Researcher: The target is a DUF1488 domain-containing protein from an unclassified Variovorax. The site is a largely helical surface with adjoining loops, and the binder is a nanobody.

Target sequence: MTSDAIYCFDRASVLFSIYPDGLTGRRVIAEISEDALRDLFGATGGGDSLVQACREHFGVIEQTALHHHRRDPTRPVALVTDDFSVSAVVSEA

Starting nanobody: QVQLQESGGGLVQPGGSLRLSCAASGRIDDDYVVSWFRQAPGKEREFVAVAFWKEGLKFYADSVQGRFTVSRDDAKNTVYLQMNSLKPEDTAVYYCAINRSSFSSYEYYYWGQGTQVTVSA

Backbone model:
């Protein structure tokens, strides 16, 4: 099943849903910038290409969004390129 | 269909180490994602670790961050969970599960049978 990802021109982002408490729990809307999709996930065009990149890499995008939400549930999840660095998602031993 | 077999579990003292293996019997390419879960008696199954090999990122539960490391051996179709500085709280049956990188973490295709890890004081 593909994600419910949609392109939002006004935000220059693809919007998608995450479920921090499991699929029967609350739905949180997250976003990933078009720049991140182009820089990291192979997007080469407009909205359709951006949505497709989000779908093709949804596993890692979802986990990154969940990580951010769990660290600060009071802030909106708005992912940018730097959020996908090793230092951004993996703690030191 | 793809079958997963965990191995490497056992009894270890606190502070010890174990390496779990998750061997796949079928078609595994770089688009597959193998995750580790665990379930202690009387508790719900909980996420432990995942690596996204295509994207080069790894995620760990807070309770194991810094102590556990995921790696793989492509030639053997096997993913490993290196568990260091083990605590009694790590006692559980450990499972591996597989899906594709385009899938949500809630859409796993196949699960292994589990391997018991016991950390006794």
């Amino acid at each position: 099943m593909t994600s419910d990802a949609i392109y939002c021109f006004d935000r220059a982002s693809v919007l998608f849903s995450i479920y921090p408490d499991g699929l029967t729990g609350r739905r949180v809307i997250a976003e990933i910038s078009e720049d991140a999709l182009r820089d990291l996930f192979g997007a080469t065009g407009g909205g359709d290409s951006l949505v497709q990149a989000c779908r093709e890499h949804f596993g890692v995008i979802e986990q990154t969004a969940l990580h951010h939400h769990r660290r600060d549930p009071t802030r909106p999840v708005a992912l940018v390129t730097d959020d996908f660095s090793v230092s951004a998602v993996v703690s030191e031993a | 269909q793809v079958q997963l077999q965990e191995s490497g579990g056992g009894l270890v003292q606190p502070g010890g180490s174990l390496r779990l293996s998750c061997a796949a019997s079928g078609r595994i390419d770089d688009d597959y994602v193998v995750s580790w879960f665990r379930q202690a008696p009387g508790k719900e199954r909980e996420f432990v670790a995942v690596a996204f090999w295509k994207e080069g990122l790894k995620f760990y539960a807070d309770s194991v961050q810094g102590r556990f490391t995921v790696s793989r051996d492509d030639a053997k179709n096997t993913v490993y969970l290196q568990m260091n500085s083990l605590k009694p709280e790590d006692t559980a049956v450990y499972y591996c599960a597989i899906n594709r990188s385009s899938f949500s973490s809630y859409e796993y295709y196949y699960w292994g049978q589990g391997t018991q890890v016991t950390v006794s004081a």

Modeller: All the structures and binding effects here are computed, not measured. Numbering runs sequentially along each chain, without an antibody scheme. Each step mutates the best nanobody so far, called the parent.

Researcher: What does F52M/S104Y do to the starting design?

Modeller: It is predicted to weaken binding greatly. In the parent, Phe52 of CDR2 rests on the target's Gly59, Val60 and Gln63, while Ser104 of CDR3 touches target Phe58 and hydrogen-bonds to target Glu62. The variant cannot be placed reliably, so a missing ring at 52 and crowding at 104 are only possible explanations.

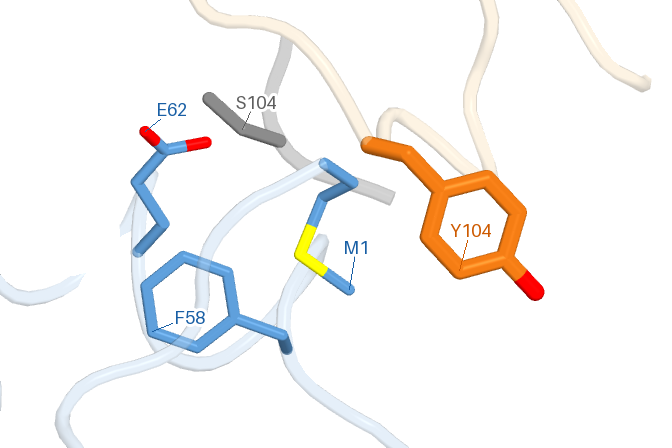
S104Y beside target Phe58 and Glu62, with the old side chain gray, the new one orange and target residues blue. Here and below, any dashes link polar atoms that lie close in one sampled model; the text counts only contacts that most of the models share.

Researcher: How about E55L/L57K/E107G?

Modeller: Predicted affinity is much lower, with no dependable binding geometry. The parent's Glu55, in CDR2, meets target Phe41, His57 and Val60, hydrogen-bonding to the histidine. Nearby, binder Leu57 touches target Val60 and Phe84, and Glu107 in CDR3 reaches target Met1. Losing that hydrogen bond or putting a charge against nonpolar residues could each be costly.

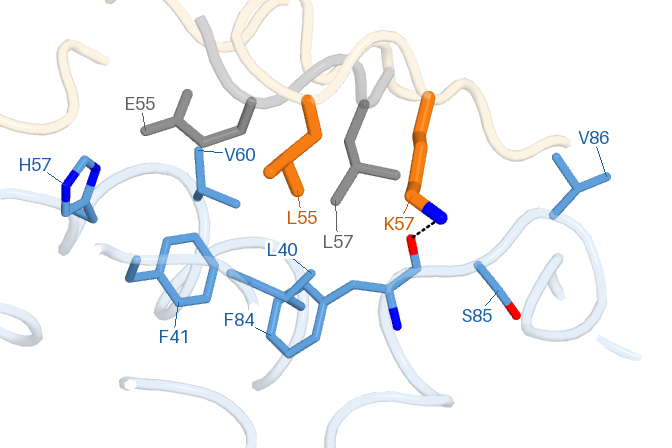
E55L and L57K near target Phe41, His57, Val60 and Phe84.

Researcher: And S102N/E107G, both in CDR3?

Modeller: The modelled interaction gets weaker. Asn102 lies against target Glu56 just as serine does, while Gly107 gives up the contact with target Met1. Glycine may also loosen the loop, but this step cannot separate the two mutations.

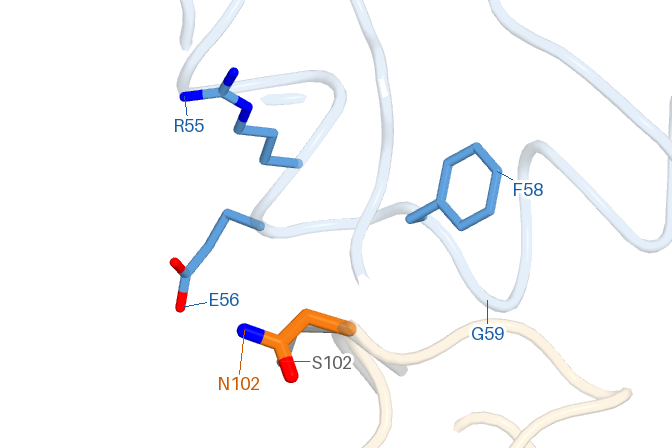
S102N with target Arg55, Glu56, Phe58 and Gly59.

Researcher: What happens with F59H/S105Y/E107I?

Modeller: That is predicted to be very harmful. Phe59 in CDR2 spans the target's Val60, Gln63, Thr64 and Val89, whereas the smaller, more polar histidine retains only Gln63. In CDR3, Tyr105 keeps a backbone hydrogen bond to target Glu62 and reaches target Leu66, but loses serine's side-chain bond. Ile107 only grazes target Met1. The losses seem to outweigh the new packing.

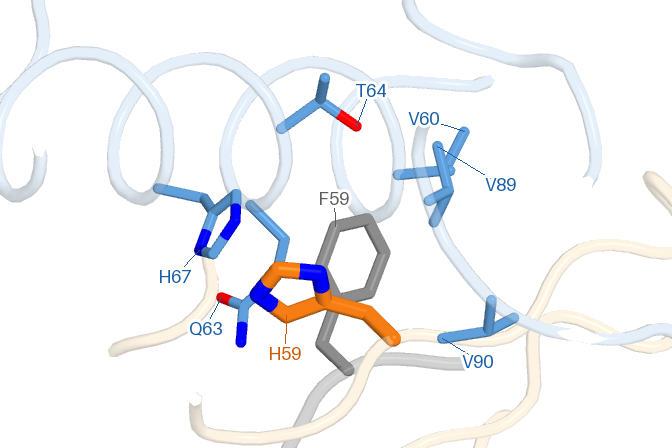
F59H facing target Val60, Gln63, Thr64 and Val89.

Researcher: What about E55Y/S101N?

Modeller: It is predicted to strengthen binding, and this design becomes the parent. Tyr55 keeps glutamate's contacts with target Phe41, His57 and Val60, including the hydrogen bond, and its ring plausibly suits this partly aromatic patch. In CDR3, Asn101 keeps serine's backbone-to-backbone bond with target Gly59 and adds another with target Phe58. Elsewhere, binder Val50 gains target Gln63 and binder Phe59 gains target His67, while binder Leu57 and Phe59 leave target Val60. Either mutation could account for the gain.

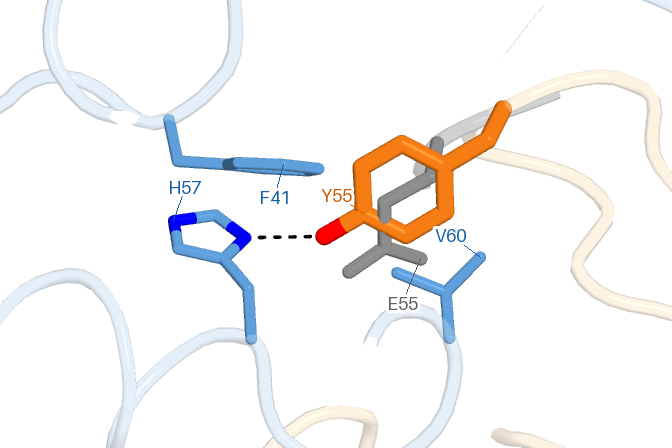
E55Y among target Phe41, His57 and Val60.

Researcher: How does N101T/S102W/F103Q fare?

Modeller: Predicted affinity is higher, so all three carry forward. Thr101 retains the backbone bond to target Gly59 but not Phe58. Trp102 still touches target Glu56, without the backbone bond serine makes in the parent, and Gln103 merely brushes target Gly59, where phenylalanine has a backbone bond. These contacts do not explain the improvement.

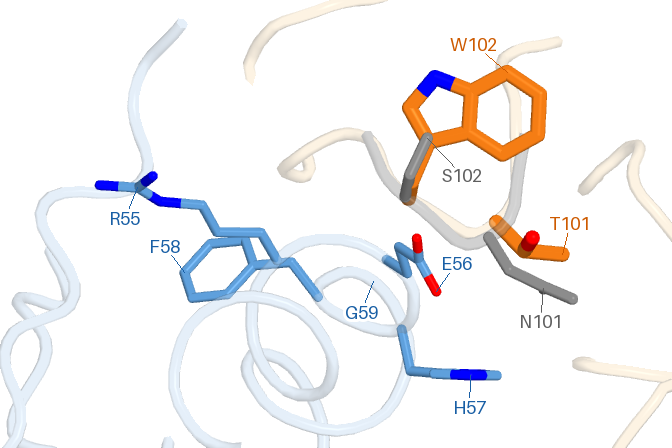
N101T and S102W along the target stretch from Arg55 to Gly59.

Researcher: What follows from Y55L/S104G/E107A?

Modeller: The modelled interaction gets much weaker. Leu55 still meets target Phe41 and Val60, but loses both packing and hydrogen bonding with target His57. Gly104 hardly reaches target Phe58, and Ala107 drops glutamate's faint contact with the target's N-terminus. Leucine's lack of a polar group is a plausible cause, though the CDR3 mutations may contribute.

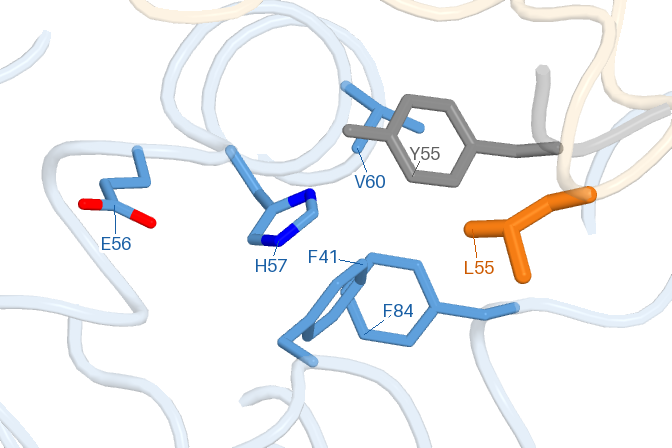
Y55L next to target Phe41, His57 and Val60.

Researcher: And L57I/F59M, in CDR2?

Modeller: The pair is predicted to weaken binding. The parent's Leu57 covers target Phe84, Ser85 and Val86, while isoleucine reaches only Phe84. Met59 holds on to target Gln63, Thr64 and His67 but loses Val89, and binder Val50 slips off target Gln63. Both replacements are hydrophobic, which suggests that shape matters here too.

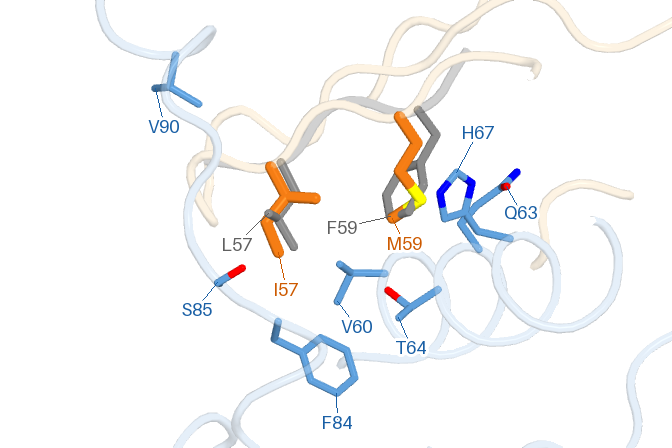
F59M and L57I with target Gln63, Thr64, His67 and Phe84.

Researcher: What is the effect of K58P/S104G?

Modeller: Predicted affinity is far lower, and the arrangement of the complex becomes uncertain. In the parent, Lys58 only skims target Val89, and Ser104 sits against target Phe58. Proline could distort the backbone between binder Leu57 and Phe59, while glycine could make CDR3 too flexible.

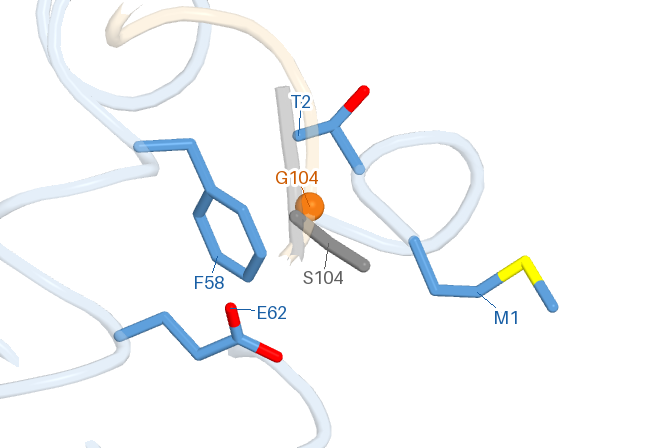
S104G near target Phe58 and Glu62.

Researcher: Where does Q103T/E107T lead?

Modeller: To a weaker modelled interaction. Binder position 103 stays at the fringe of target Gly59, and Thr107 loses the glancing contacts with target Met1 and Thr2. Binder Tyr106 also comes away from target Gly22, so the cost may be indirect, through the way CDR3 sits.

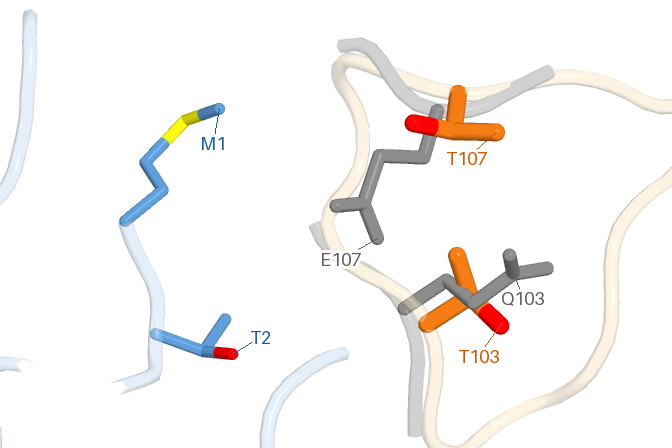
E107T and Q103T with target Met1 and Thr2.

Researcher: How about F52R/Y106N?

Modeller: This step is predicted to be very harmful, and yields no trustworthy placement. The parent's Tyr106, in CDR3, lies on target loop residues Tyr19, Gly22 and Leu23 and hydrogen-bonds to the Tyr19 backbone. Asparagine is probably too short to do the same. Arg52, meanwhile, puts a flexible, charged side chain where a flat ring covers target Gly59, Val60 and Gln63.

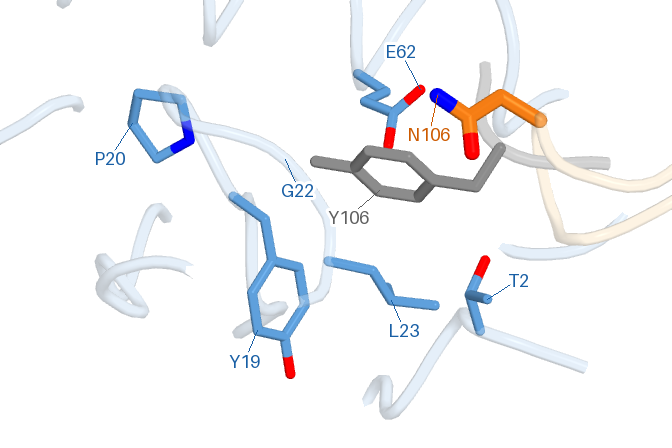
Y106N overlaid on the parent's pose, by target Tyr19, Gly22 and Leu23.

Researcher: And F52G/S104T?

Modeller: Binding is predicted to weaken sharply, again without a reliable geometry. Glycine removes the binder's ring from target Gly59, Val60 and Gln63, probably leaving that helix face uncovered. Threonine keeps the hydroxyl at 104 but adds a methyl group where serine meets target Phe58, and its share of the loss is unknown.

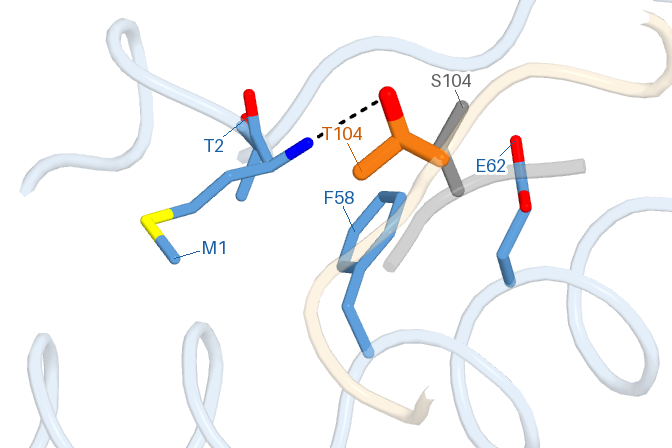
S104T beside target Phe58 and Glu62.

Researcher: What does F52T/Y106V/E107L do?

Modeller: It makes the modelled interaction far weaker, and the nanobody shifts on the target. Of the former aromatic contacts little survives: Thr52 just grazes target Val60, and Val106 leaves the target's Tyr19 loop for a faint touch on Glu62. Leu107 gains packing against target Met1 and Leu23, which apparently cannot make up for the missing rings.

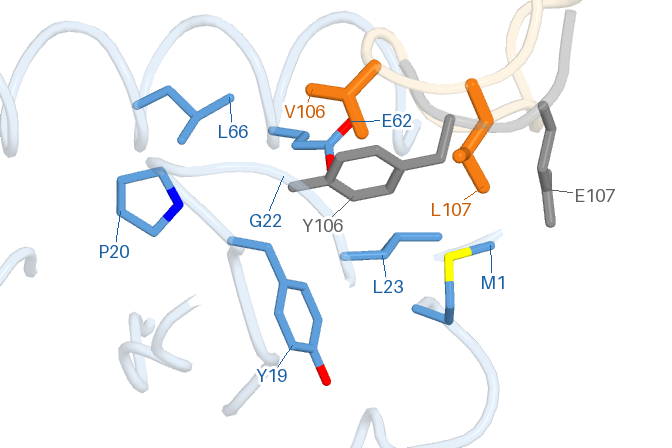
Y106V and E107L with target Met1, Tyr19, Leu23 and Glu62.

Researcher: What happens with T101N/S105T?

Modeller: The combination is predicted to be helpful, and it becomes the parent. Asn101 makes the same backbone bond to target Gly59 as threonine. Thr105 keeps its backbone bond to target Glu62 but lacks serine's side-chain bond. The contacts leave the gain unexplained, although a more favorable loop shape is conceivable.

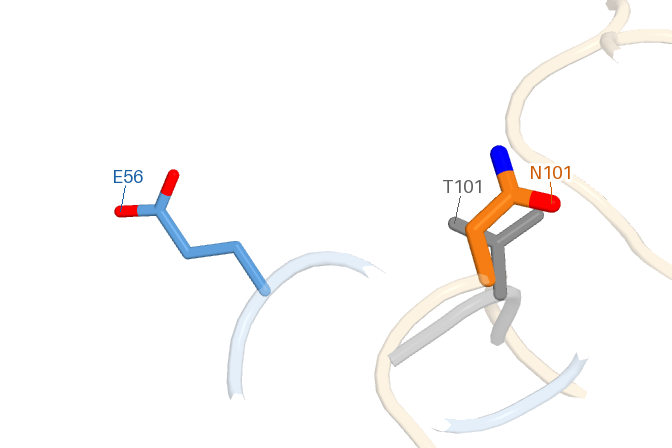
T101N with target Glu56.

Researcher: How does K54N/Y55Q/T105N compare?

Modeller: Its predicted affinity is much lower. In CDR2, Asn54 loses lysine's light touch on target His57, and Gln55 keeps target Phe41 and Val60 but neither packs against His57 nor bonds to it. Asn105 adds hydrogen bonds to target Gly59 and Glu62 and contact with Gln63. Extra bonds there seemingly do not offset losing the histidine.

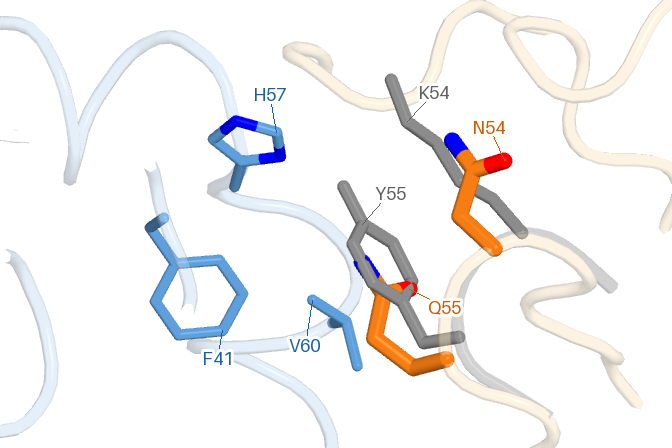
Y55Q and K54N near target Phe41, His57 and Val60.

Researcher: What about Y55I/T105Y?

Modeller: That is predicted to weaken binding greatly. Ile55 touches target Phe41 and Val60 and gains Phe84, but abandons His57. Tyr105 preserves the backbone bond to target Glu62. Every replacement of binder Tyr55 so far loses the histidine and fares poorly, which points to that contact, although each comes with other mutations.

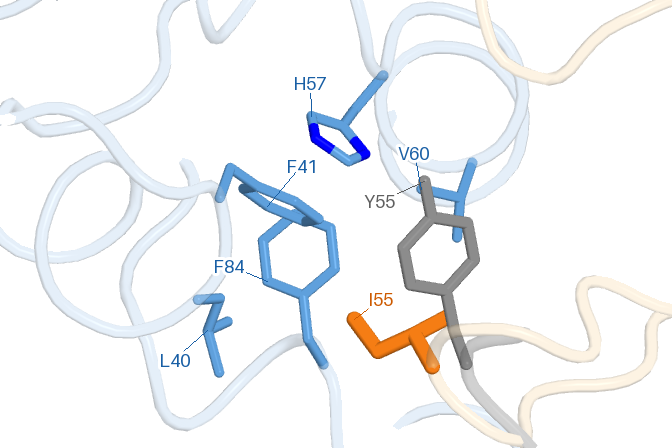
Y55I among target Phe41, His57, Val60 and Phe84.

Researcher: And L57K/T105S?

Modeller: The modelled interaction gets much weaker. The parent's Leu57 nestles against target Phe84, Val86 and Val89, whereas lysine contacts only target Val60. Binder Phe59 also loses target Val89. Ser105 regains its side-chain bond to target Glu62, so the likelier problem is a charge beside the hydrophobic patch.

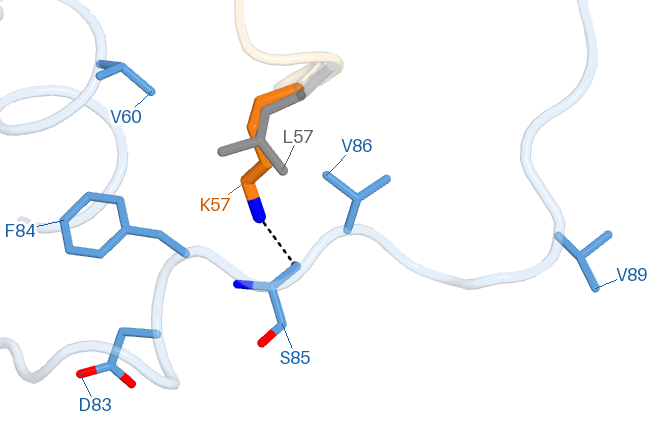
L57K with target Val60, Phe84, Val86 and Val89.

Researcher: Which design is best overall?

Modeller: The one produced by the T101N/S105T step. Relative to the start it carries E55Y/S101N/S102W/F103Q/S105T, with much higher predicted affinity and a confidently modelled interface.

Final nanobody: QVQLQESGGGLVQPGGSLRLSCAASGRIDDDYVVSWFRQAPGKEREFVAVAFWKYGLKFYADSVQGRFTVSRDDAKNTVYLQMNSLKPEDTAVYYCAINRNWQSTYEYYYWGQGTQVTVSA

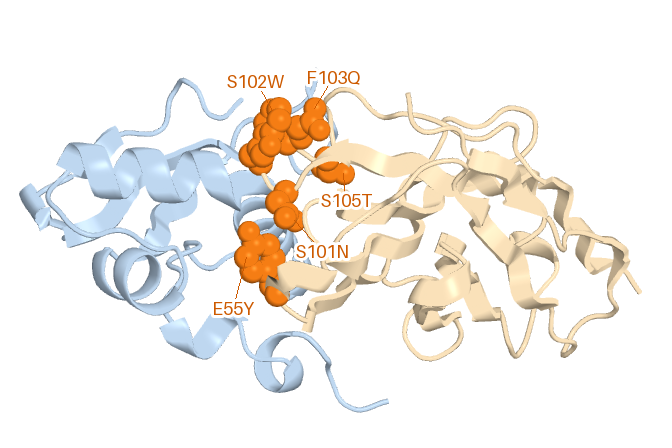
The whole final complex, with the target pale blue, the binder pale orange and side chains that differ from the start as orange spheres.

Researcher: So what does this target want from a binder?

Modeller: The predictions favor an aromatic and hydrophobic CDR2. That means Phe52 over target Gly59, Val60 and Gln63; Leu57 against target Phe84, Val86 and Val89; and Phe59 along target Gln63, Thr64, His67 and Val89. At binder position 55 they favor tyrosine, which can both pack and hydrogen-bond to target His57.

In CDR3, they favor backbone bonds from Asn101 to target Gly59 and from Thr105 to target Glu62, with Trp102 against target Glu56. A small serine at 104 fits beside target Phe58 and Glu62, and Tyr106 supplies a ring and a hydrogen bond to the target's Tyr19 loop.

On the binder, they argue against removing the rings at 52, 55, 59 or 106, placing lysine at 57 or proline at 58, and replacing Ser104. No step that replaces Glu107 helps either, despite its marginal contacts. Because every step combines mutations, these preferences for individual positions remain inferences.